# Nanobody variants against the flagellar repressor FlbT

The target is the flagellar biosynthesis repressor FlbT from Rhodospirillales.

Target sequence: MALKIKLKPHEKAIINGAVIQNGPRATEFIVKNFAQILREPEVMQQEDATTPAKRTYFAAQLMLLDPDNAEAYKARFQSLLDDLAQALTNKEMLGKLTAAAGAVAQDNYYQALRQIRDVIDYEQVLLEHPPVDADRTPPPGEAD

Starting nanobody, numbered sequentially rather than by an antibody scheme: AVQLQASGGGFVQPGGSLRLSCAASGFTFSGNTMNWFRQAPGKEREFVSEIDPDGGETYYADSVKGRFTISRDNSKNTVYLQMNSLRAEDTATYYCAKDAAFLPNYPLTRYWGQGTQVTVSS

The two are predicted to dock like this:
Amino acid sequence: MALKIKLKPHEKAIINGAVIQNGPRATEFIVKNFAQILREPEVMQQEDATTPAKRTYFAAQLMLLDPDNAEAYKARFQSLLDDLAQALTNKEMLGKLTAAAGAVAQDNYYQALRQIRDVIDYEQVLLEHPPVDADRTPPPGEAD
Amino acid sequence: AVQLQASGGGFVQPGGSLRLSCAASGFTFSGNTMNWFRQAPGKEREFVSEIDPDGGETYYADSVKGRFTISRDNSKNTVYLQMNSLRAEDTATYYCAKDAAFLPNYPLTRYWGQGTQVTVSS
């Protein structure tokens, strides 16, 4: 499957264990077969993995970045995924967790990260916009 | 803990100059590549300049070549950005950064400092 990669000037990515850094101008290229790829903005730091979905993302990321230890990371990932799935009721988000597990089973860690990113975004919306009551006021930061 | 504190921003007229400083602590400064990035309102953060650990190689975005100069003083753990011939398009928050390793031999990320505002307007 072909994957289009866009890099900003001096932005980094990892491709099959090689860290690359773009030159002084934006670049676009196509990876025409499977590779383990992660762009710098998609990397989650351990200290930022502070919610269930983020911890699940971080565990899957380790399988991509450090495949020599993938079996241990898979066990951790499955445990976190199961806990996250038990805490969610949204059927669309549960479907994304199922897709992420399937992707990990096929060693497609980048695809798993994309699915979990959607669950992270869902978590963030809930945290930033708590459920409103009958006397609703507009959310803060709407004019951001 | 890694700390990067950028300073020296301000208001300046077109054609003017500013010198930014970034004081670093919490890591071996002389062993690290240092960067400047900037972000204008409503735009993505963009690369400005980079300097090797010993100052031997410097790199610039095309938009700032010939106007900006990056330098460092390893005895003061400080990286500098001299900005000359400033234009309105240089208005942005400027950030210093260092390369960071996620795992050994994977310098895939950067640590970002707090930014300093540069405003170029007549």

All structures and binding effects here are computed predictions, and nothing has been measured.

## Candidate 1: N105D/Y106L

In the binder's CDR3, Asn105 only grazes target Val19, while Tyr106 rests against target Ile14, Gly17 and Val19. Taken as a pair, N105D/Y106L appears to disfavor predicted binding, so the starting design remains the incumbent.

The candidate has no reliable modelled placement, so there are no new contacts to explain the decline.

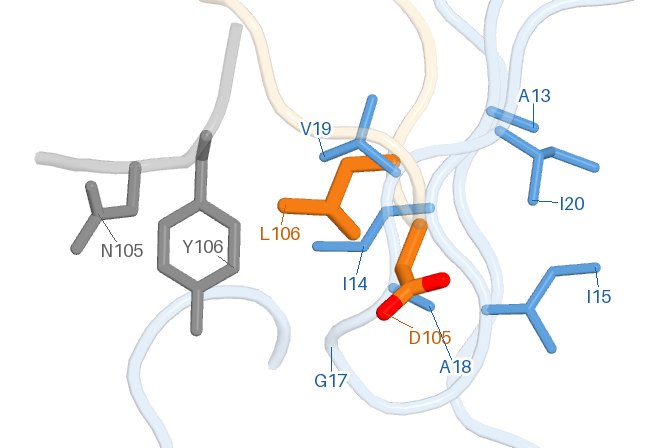
N105D/Y106L laid onto the incumbent's pose near target Ile14, Gly17 and Val19, with old side chains gray, new ones orange and target residues blue. Each close-up shows one of several predicted models, with close polar atoms joined by dashes; the text counts only contacts that most of the models share.

## Candidate 2: A100R/F102I

Binder Ala100 has no consistent partner, and Phe102 lies against target Val43, Phe58, Gln61, Leu62 and Leu65. Introduce A100R/F102I and what you get is a large improvement in predicted binding. This becomes the incumbent.

Arg100 lies along target Gln45 and forms a salt bridge with Glu47, while Ile102 touches target Val43, Gln45 and Leu65. Target Lys12 also gains a backbone hydrogen bond from binder Thr109 and packing from binder Arg110. Reaching an unused negative charge plausibly helps, though the smaller residue at 102 may also let the loop settle better.

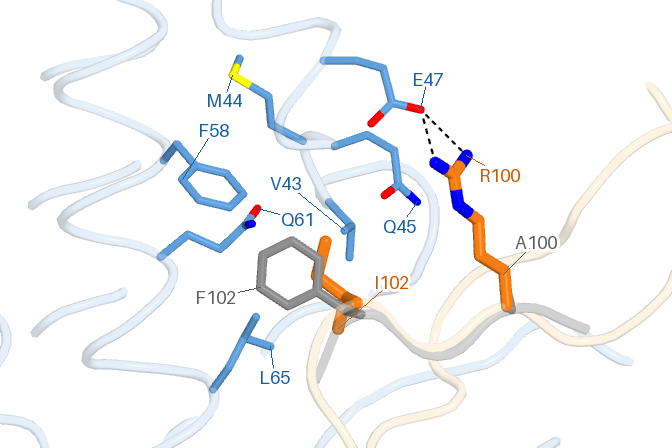
A100R/F102I with target Val43, Gln45, Glu47 and Leu65.

## Candidate 3: E50R/L108I

Binder Glu50, in CDR2, touches target His10 and hydrogen-bonds to Gln21. In CDR3, Leu108 nestles among target Lys12, Ala13, Ile14 and Val43. Predicted outcome of E50R/L108I: it strongly destabilizes the complex, and the incumbent stays.

No dependable bound arrangement emerges. Reversing the charge at 50 may disrupt its polar contacts, and isoleucine's branch near the backbone may fit poorly, but the effects can't be separated.

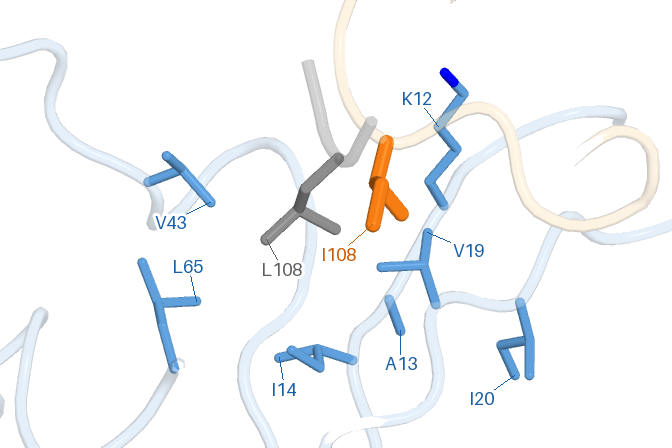
L108I laid onto the incumbent's pose among target Lys12, Ala13, Ile14 and Val43.

## Candidate 4: I102V/Y106I

Binder Ile102 contacts target Val43, Gln45 and Leu65, while Tyr106 now touches only target Val19. Taken together, I102V/Y106I appears to favor binding in the prediction, and both changes carry forward.

Val102 keeps the same partners, and Ile106 trades target Val19 for Ile14 and Leu65. Bridging hydrophobic residues on a target strand and helix is a likely source of the gain, although Y106I isn't tested alone.

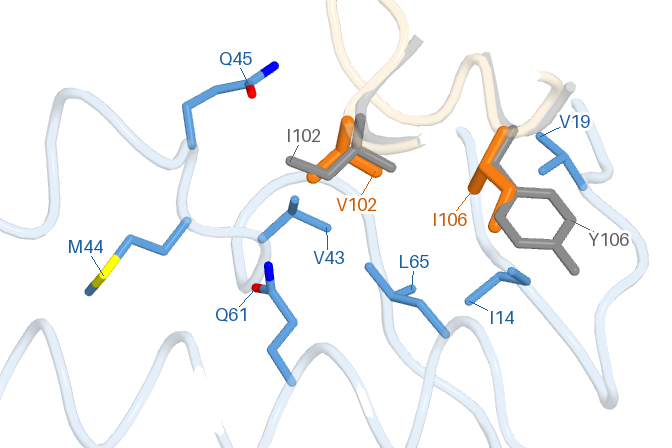
I102V/Y106I with target Ile14, Val19, Val43 and Leu65.

## Candidate 5: R100N/L108E

Binder Arg100 touches target Gln45 and pairs with Glu47, while Leu108 fills the site around target Ala13, Ile14 and Val43. Introduce R100N/L108E and you get a steep decline in predicted binding. Neither change is kept.

The binder's position becomes uncertain. Asparagine can't form a salt bridge, and burying glutamate against a largely nonpolar patch is probably costly, since its charge must shed water.

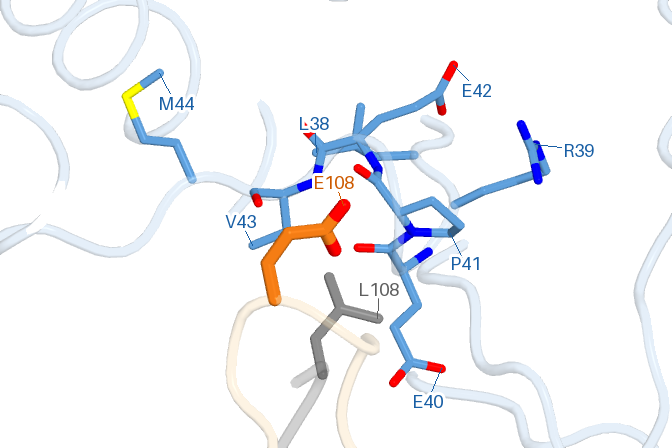
L108E overlaid on the incumbent's pose near target Leu38, Glu40 and Val43.

## Candidate 6: P107Y/R110S

Binder Pro107 rests on target Val19 and makes a backbone hydrogen bond to Lys12. Binder Arg110, also in CDR3, salt-bridges target Glu40, hydrogen-bonds to Gln21 and the His10 backbone, and lies against Lys12 despite their like charges. Computed outcome of P107Y/R110S: a much less stable complex, so the incumbent holds.

Tyr107 keeps the backbone bond but loses target Val19, and Ser110 scarcely reaches target Glu40. Binder Glu50 also loses target His10, and binder Ile106 loses target Leu65. Serine looks too short to replace arginine's network, though the lost proline may matter too.

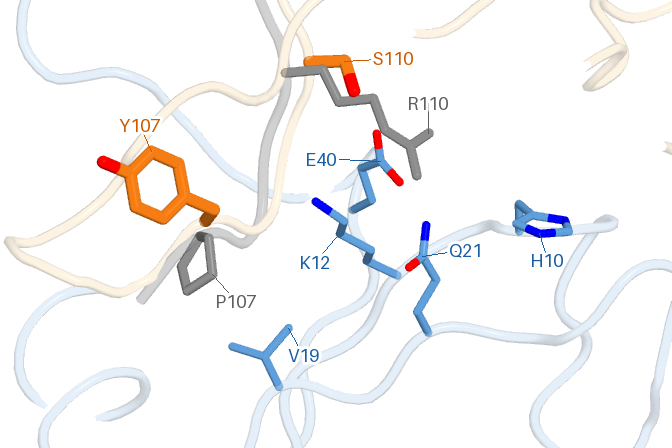
P107Y/R110S with target His10, Lys12, Val19 and Glu40.

## Candidate 7: L108I/R110K

Binder Leu108 spans target Lys12 to Ile14 plus Val43, and Arg110 links target His10, Lys12, Gln21 and Glu40. Taken as a unit, L108I/R110K appears to disfavor modelled binding and is dropped.

Ile108 exchanges target Lys12 for Glu40, and Lys110 retains only the salt bridge to that glutamate. Binder Pro107 loses target Val19, and binder Thr109 loses its backbone bond to target Lys12. Preserving charge and hydrophobicity apparently isn't enough: leucine's shape, arginine's broad hydrogen-bonding head, or both seem to count.

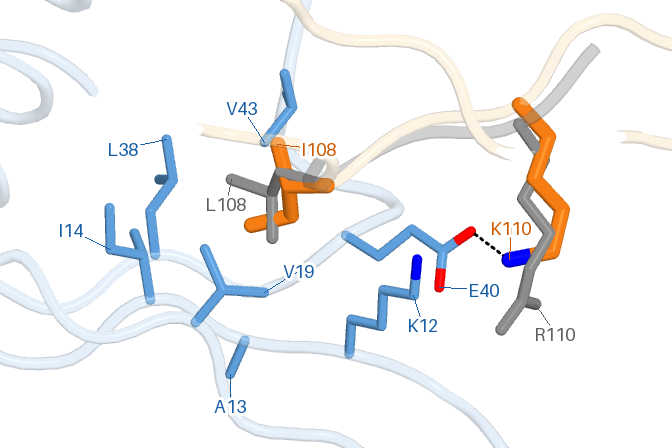
L108I/R110K with target Lys12, Ile14, Glu40 and Val43.

## Candidate 8: D99E/T109G

In CDR3, Asp99 forms a salt bridge with target Lys12. Binder Thr109 touches target Val43 and hydrogen-bonds to Gln45 and, through the backbone, Lys12. Introduce D99E/T109G and you get essentially no shift in predicted binding, so the incumbent stays.

Glu99 keeps the salt bridge, and Gly109 makes a backbone bond to target Glu40. Binder Arg100 and Leu108 gain hydrogen bonds to target Gln45, while binder Glu50 and Arg110 lose theirs to target Gln21. The gains and losses may roughly cancel.

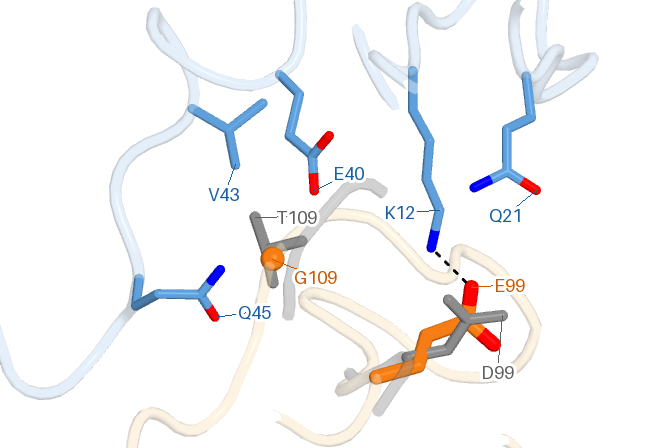
D99E/T109G with target Lys12, Glu40, Val43 and Gln45.

## Candidate 9: R100K/V102I

Binder Arg100 engages target Gln45 and Glu47, and Val102 touches target Val43, Gln45 and Leu65. Predicted outcome of R100K/V102I: it stabilizes the complex, giving a new incumbent.

Lys100 preserves both the packing and the salt bridge, so either positive residue seems to serve here. Ile102 touches only target Leu65, while binder Thr109 gains packing against target Gln45. These small shifts don't clearly explain the improvement.

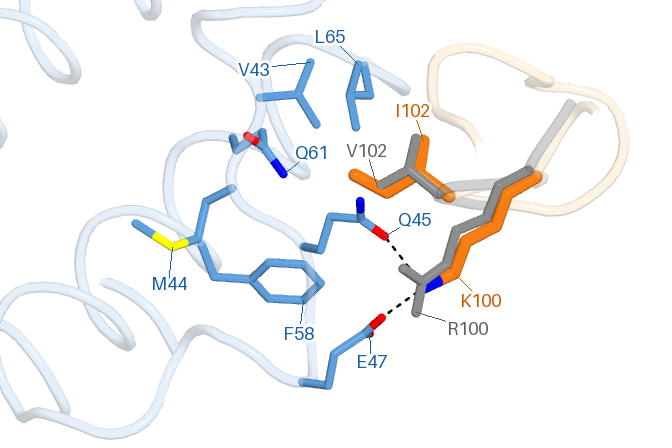
R100K/V102I with target Val43, Gln45, Glu47 and Leu65.

## Candidate 10: L108Y/R110Q

Binder Leu108 sits between the target's Lys12 to Ile14 strand and Val43, while Arg110 now engages target His10, Lys12 and Glu40. Taken together, L108Y/R110Q appears to strongly disfavor predicted binding. The incumbent is unchanged.

The complex can't be modelled with confidence. Tyrosine may crowd leucine's site, and neutral glutamine gives up the charge pairing with target Glu40.

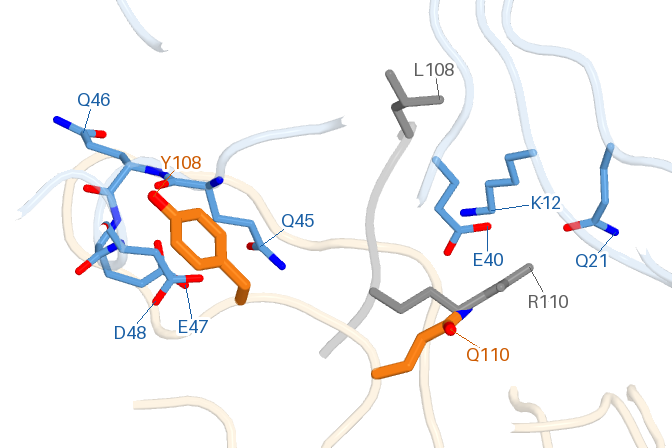
L108Y/R110Q laid onto the incumbent's pose with target Lys12, Gln21, Glu40 and Gln45.

## Candidate 11: E50Q/R110D

Binder Glu50 hydrogen-bonds to target His10 and Gln21, and Arg110 pairs with target Glu40 beside Lys12. Introduce E50Q/R110D and what you get is a large drop in expected binding, so neither carries forward.

Gln50 hardly reaches its former partners, and binder Phe47 loses target Pro9. Asp110 does form a salt bridge with target Lys12, but it sits near the negative Glu40. Relieving one like-charge contact thus creates another, which probably compounds the lost hydrogen bonds.

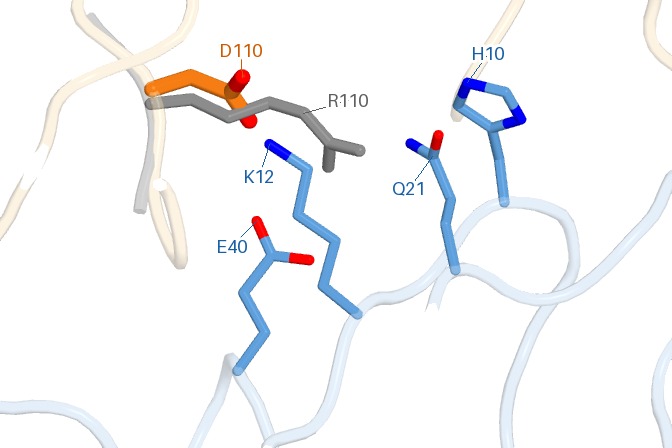
R110D with target His10, Lys12, Gln21 and Glu40.

## Candidate 12: L108F/R110Y

Aromatic rings replace binder Leu108, beside target Ile14 and Val43, and binder Arg110, the partner of target Glu40. Modelled outcome of L108F/R110Y: it greatly destabilizes the complex, and the incumbent stands.

Phe108 keeps leucine's partners and adds target Leu38, Arg39 and Glu40, but Tyr110 makes only a backbone bond to target Gln45. Binder Ile106 loses target Ile14 and Leu65, and binder Glu50 loses its bond to target Gln21. Wider contact at one position seems to come at its neighbors' expense.

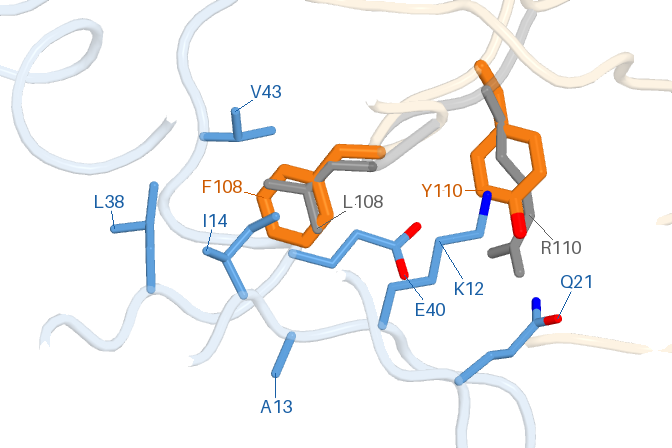
L108F/R110Y with target Lys12, Ile14, Leu38 and Glu40.

## Candidate 13: I102V/R110Y

Binder Ile102 touches target Leu65, and Arg110 holds target Glu40 and the His10 backbone. Taken as a pair, I102V/R110Y appears to heavily disfavor computed binding and is set aside.

Val102 still touches target Leu65. Tyr110 lies against target Lys12 and Glu40 and hydrogen-bonds to Gln21, without arginine's salt bridge or backbone bond. Binder Glu50 loses its bond to target Gln21, and binder Asp62 its salt bridge to target Arg25. Since an earlier incumbent carries Val102, R110Y is the likelier cause.

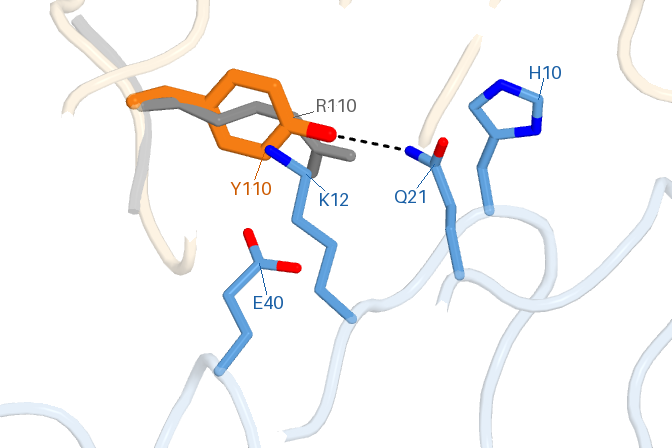
R110Y with target His10, Lys12, Gln21 and Glu40.

## Candidate 14: L103N/T109N

In CDR3, Leu103 leans on the target helix at Leu62 and Leu65. Binder Thr109 touches target Val43 and Gln45 and makes a backbone bond to Lys12. Introduce L103N/T109N and predicted binding falls sharply, leaving the incumbent in place.

There is no trustworthy pose to inspect. Polar asparagine is presumably a poor match for the helix's leucines, and at 109 it lacks threonine's methyl group for packing.

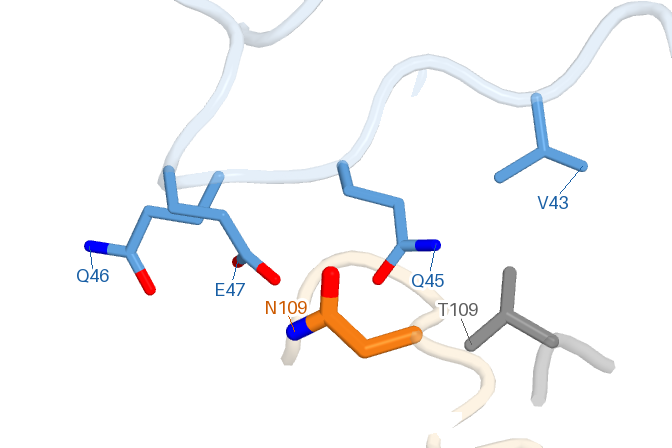
T109N overlaid on the incumbent's pose near target Val43 and Gln45.

## Candidate 15: L103G/R110Y

Binder Leu103 covers target Leu62 and Leu65, while Arg110 bridges target His10 and Glu40. Expected outcome of L103G/R110Y: a far less stable complex. The incumbent stays.

The binding geometry is uncertain. Glycine removes a hydrophobic side chain and may loosen the loop, but R110Y also accompanies a large drop in candidate 13, so glycine's share is unknown.

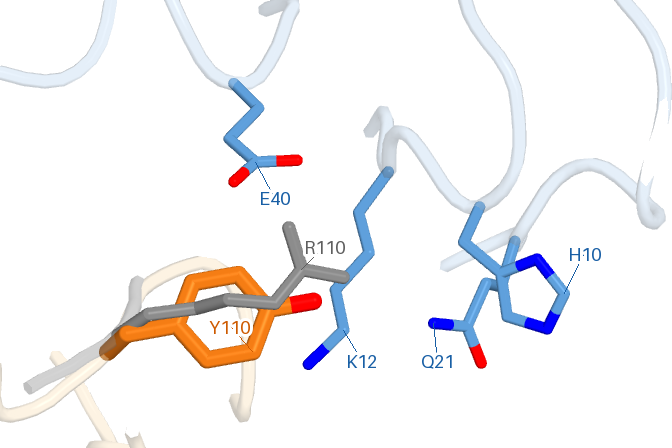
R110Y beside target His10, Lys12, Gln21 and Glu40.

## Candidate 16: I102W/R110E

Binder Ile102 meets target Leu65, and Arg110 offsets the charge of target Glu40. Taken together, I102W/R110E appears to strongly disfavor binding in the model, and neither change is retained.

The nanobody finds no well-defined placement. Glutamate could repel target Glu40, and tryptophan may be too bulky where valine and isoleucine both fit.

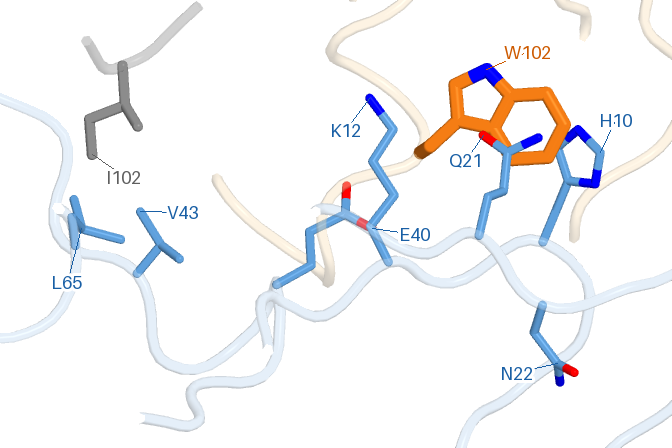
I102W laid onto the incumbent's pose with target Lys12, Glu40, Val43 and Leu65.

## Candidate 17: L103F/R110D

Binder Leu103 contacts target Leu62 and Leu65, and Arg110 supplies the salt bridge to target Glu40. Introduce L103F/R110D and you get a major decline in predicted binding, so the incumbent remains.

No contacts can be assigned reliably. Aspartate near target Glu40 is a reasonable suspect, as in candidate 11, which leaves open whether position 103 could accept phenylalanine.

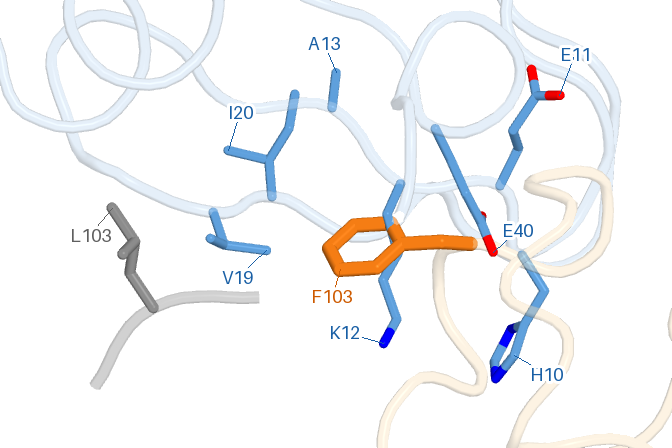
L103F overlaid on the incumbent's pose with target His10, Lys12, Val19 and Glu40.

## Candidate 18: P107M/L108F

Binder Pro107 rests on target Val19 with a backbone bond to Lys12, and Leu108 occupies the site by target Ile14 and Val43. Predicted outcome of P107M/L108F: it severely destabilizes the complex, and the incumbent is kept.

Met107 retains only the backbone bond, while Phe108 spreads onto target Val19, Leu38 and Glu40. As in candidate 12, binder Ile106 loses its packing and binder Glu50 its bond to target Gln21. Seeing this again with Arg110 intact suggests that the ring displaces its neighbors, though losing proline's rigidity may contribute.

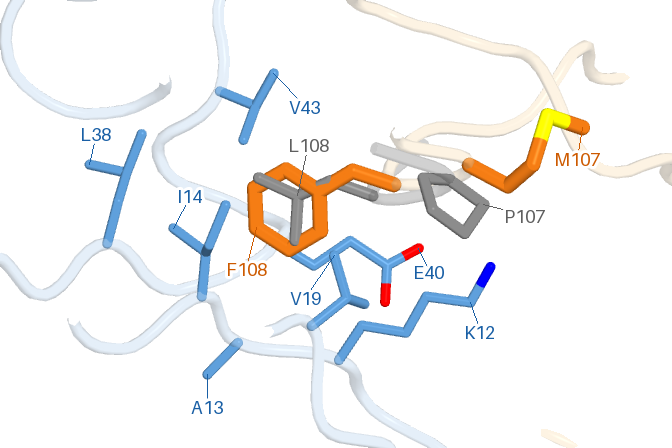
P107M/L108F with target Lys12, Ile14, Val19 and Leu38.

## The best design and what FlbT wants from a binder

Candidate 9 is the best overall. It differs from the start by A100K/F102I/Y106I, with much better predicted binding and a confidently modelled interface.

Final sequence: AVQLQASGGGFVQPGGSLRLSCAASGFTFSGNTMNWFRQAPGKEREFVSEIDPDGGETYYADSVKGRFTISRDNSKNTVYLQMNSLRAEDTATYYCAKDKAILPNIPLTRYWGQGTQVTVSS

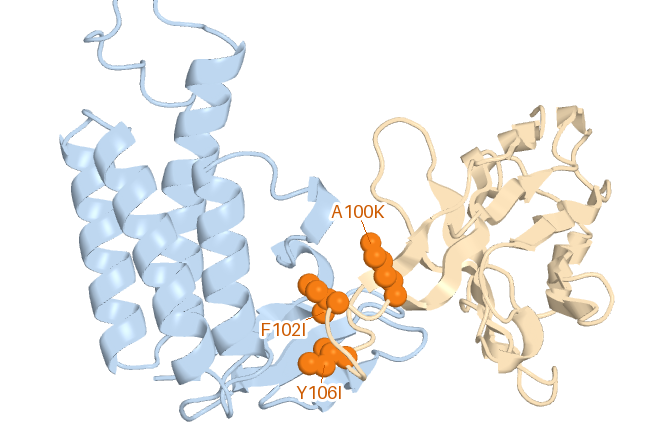
The final complex, with the target pale blue, the binder pale orange and the A100K/F102I/Y106I side chains as orange spheres.

The predictions favor an interface carried mainly by CDR3, with aliphatic side chains on the target's nonpolar surface. Binder Leu108 fits against target Ala13, Ile14 and Val43, and Ile106 links target Ile14 to Leu65. Isoleucine or valine at binder position 102, along with Leu103, covers the target helix around Leu65. Binder Pro107 and Thr109 add backbone bonds to target Lys12, although glycine at 109 is tolerated alongside D99E.

Around that core, the predictions favor matched charges: an acid at binder position 99 for target Lys12, lysine or arginine at 100 for target Glu47, and arginine at 110 for target Glu40 and the His10 backbone. In CDR2, Glu50 hydrogen-bonds to target His10 and Gln21. In the framework, Glu44 and Asp62 pair with target Lys8 and Arg25, and Phe47 covers target Pro9 and His10, but no candidate varies these positions.

The predictions argue against aromatic bulk or an acid at binder position 108, against giving up Glu50 or Leu103, and against replacing Arg110 just because it sits near a target lysine. Every candidate that alters Leu108 or Arg110 fares worse, even the conservative one. Because the changes all come in pairs, each single-position preference remains an inference.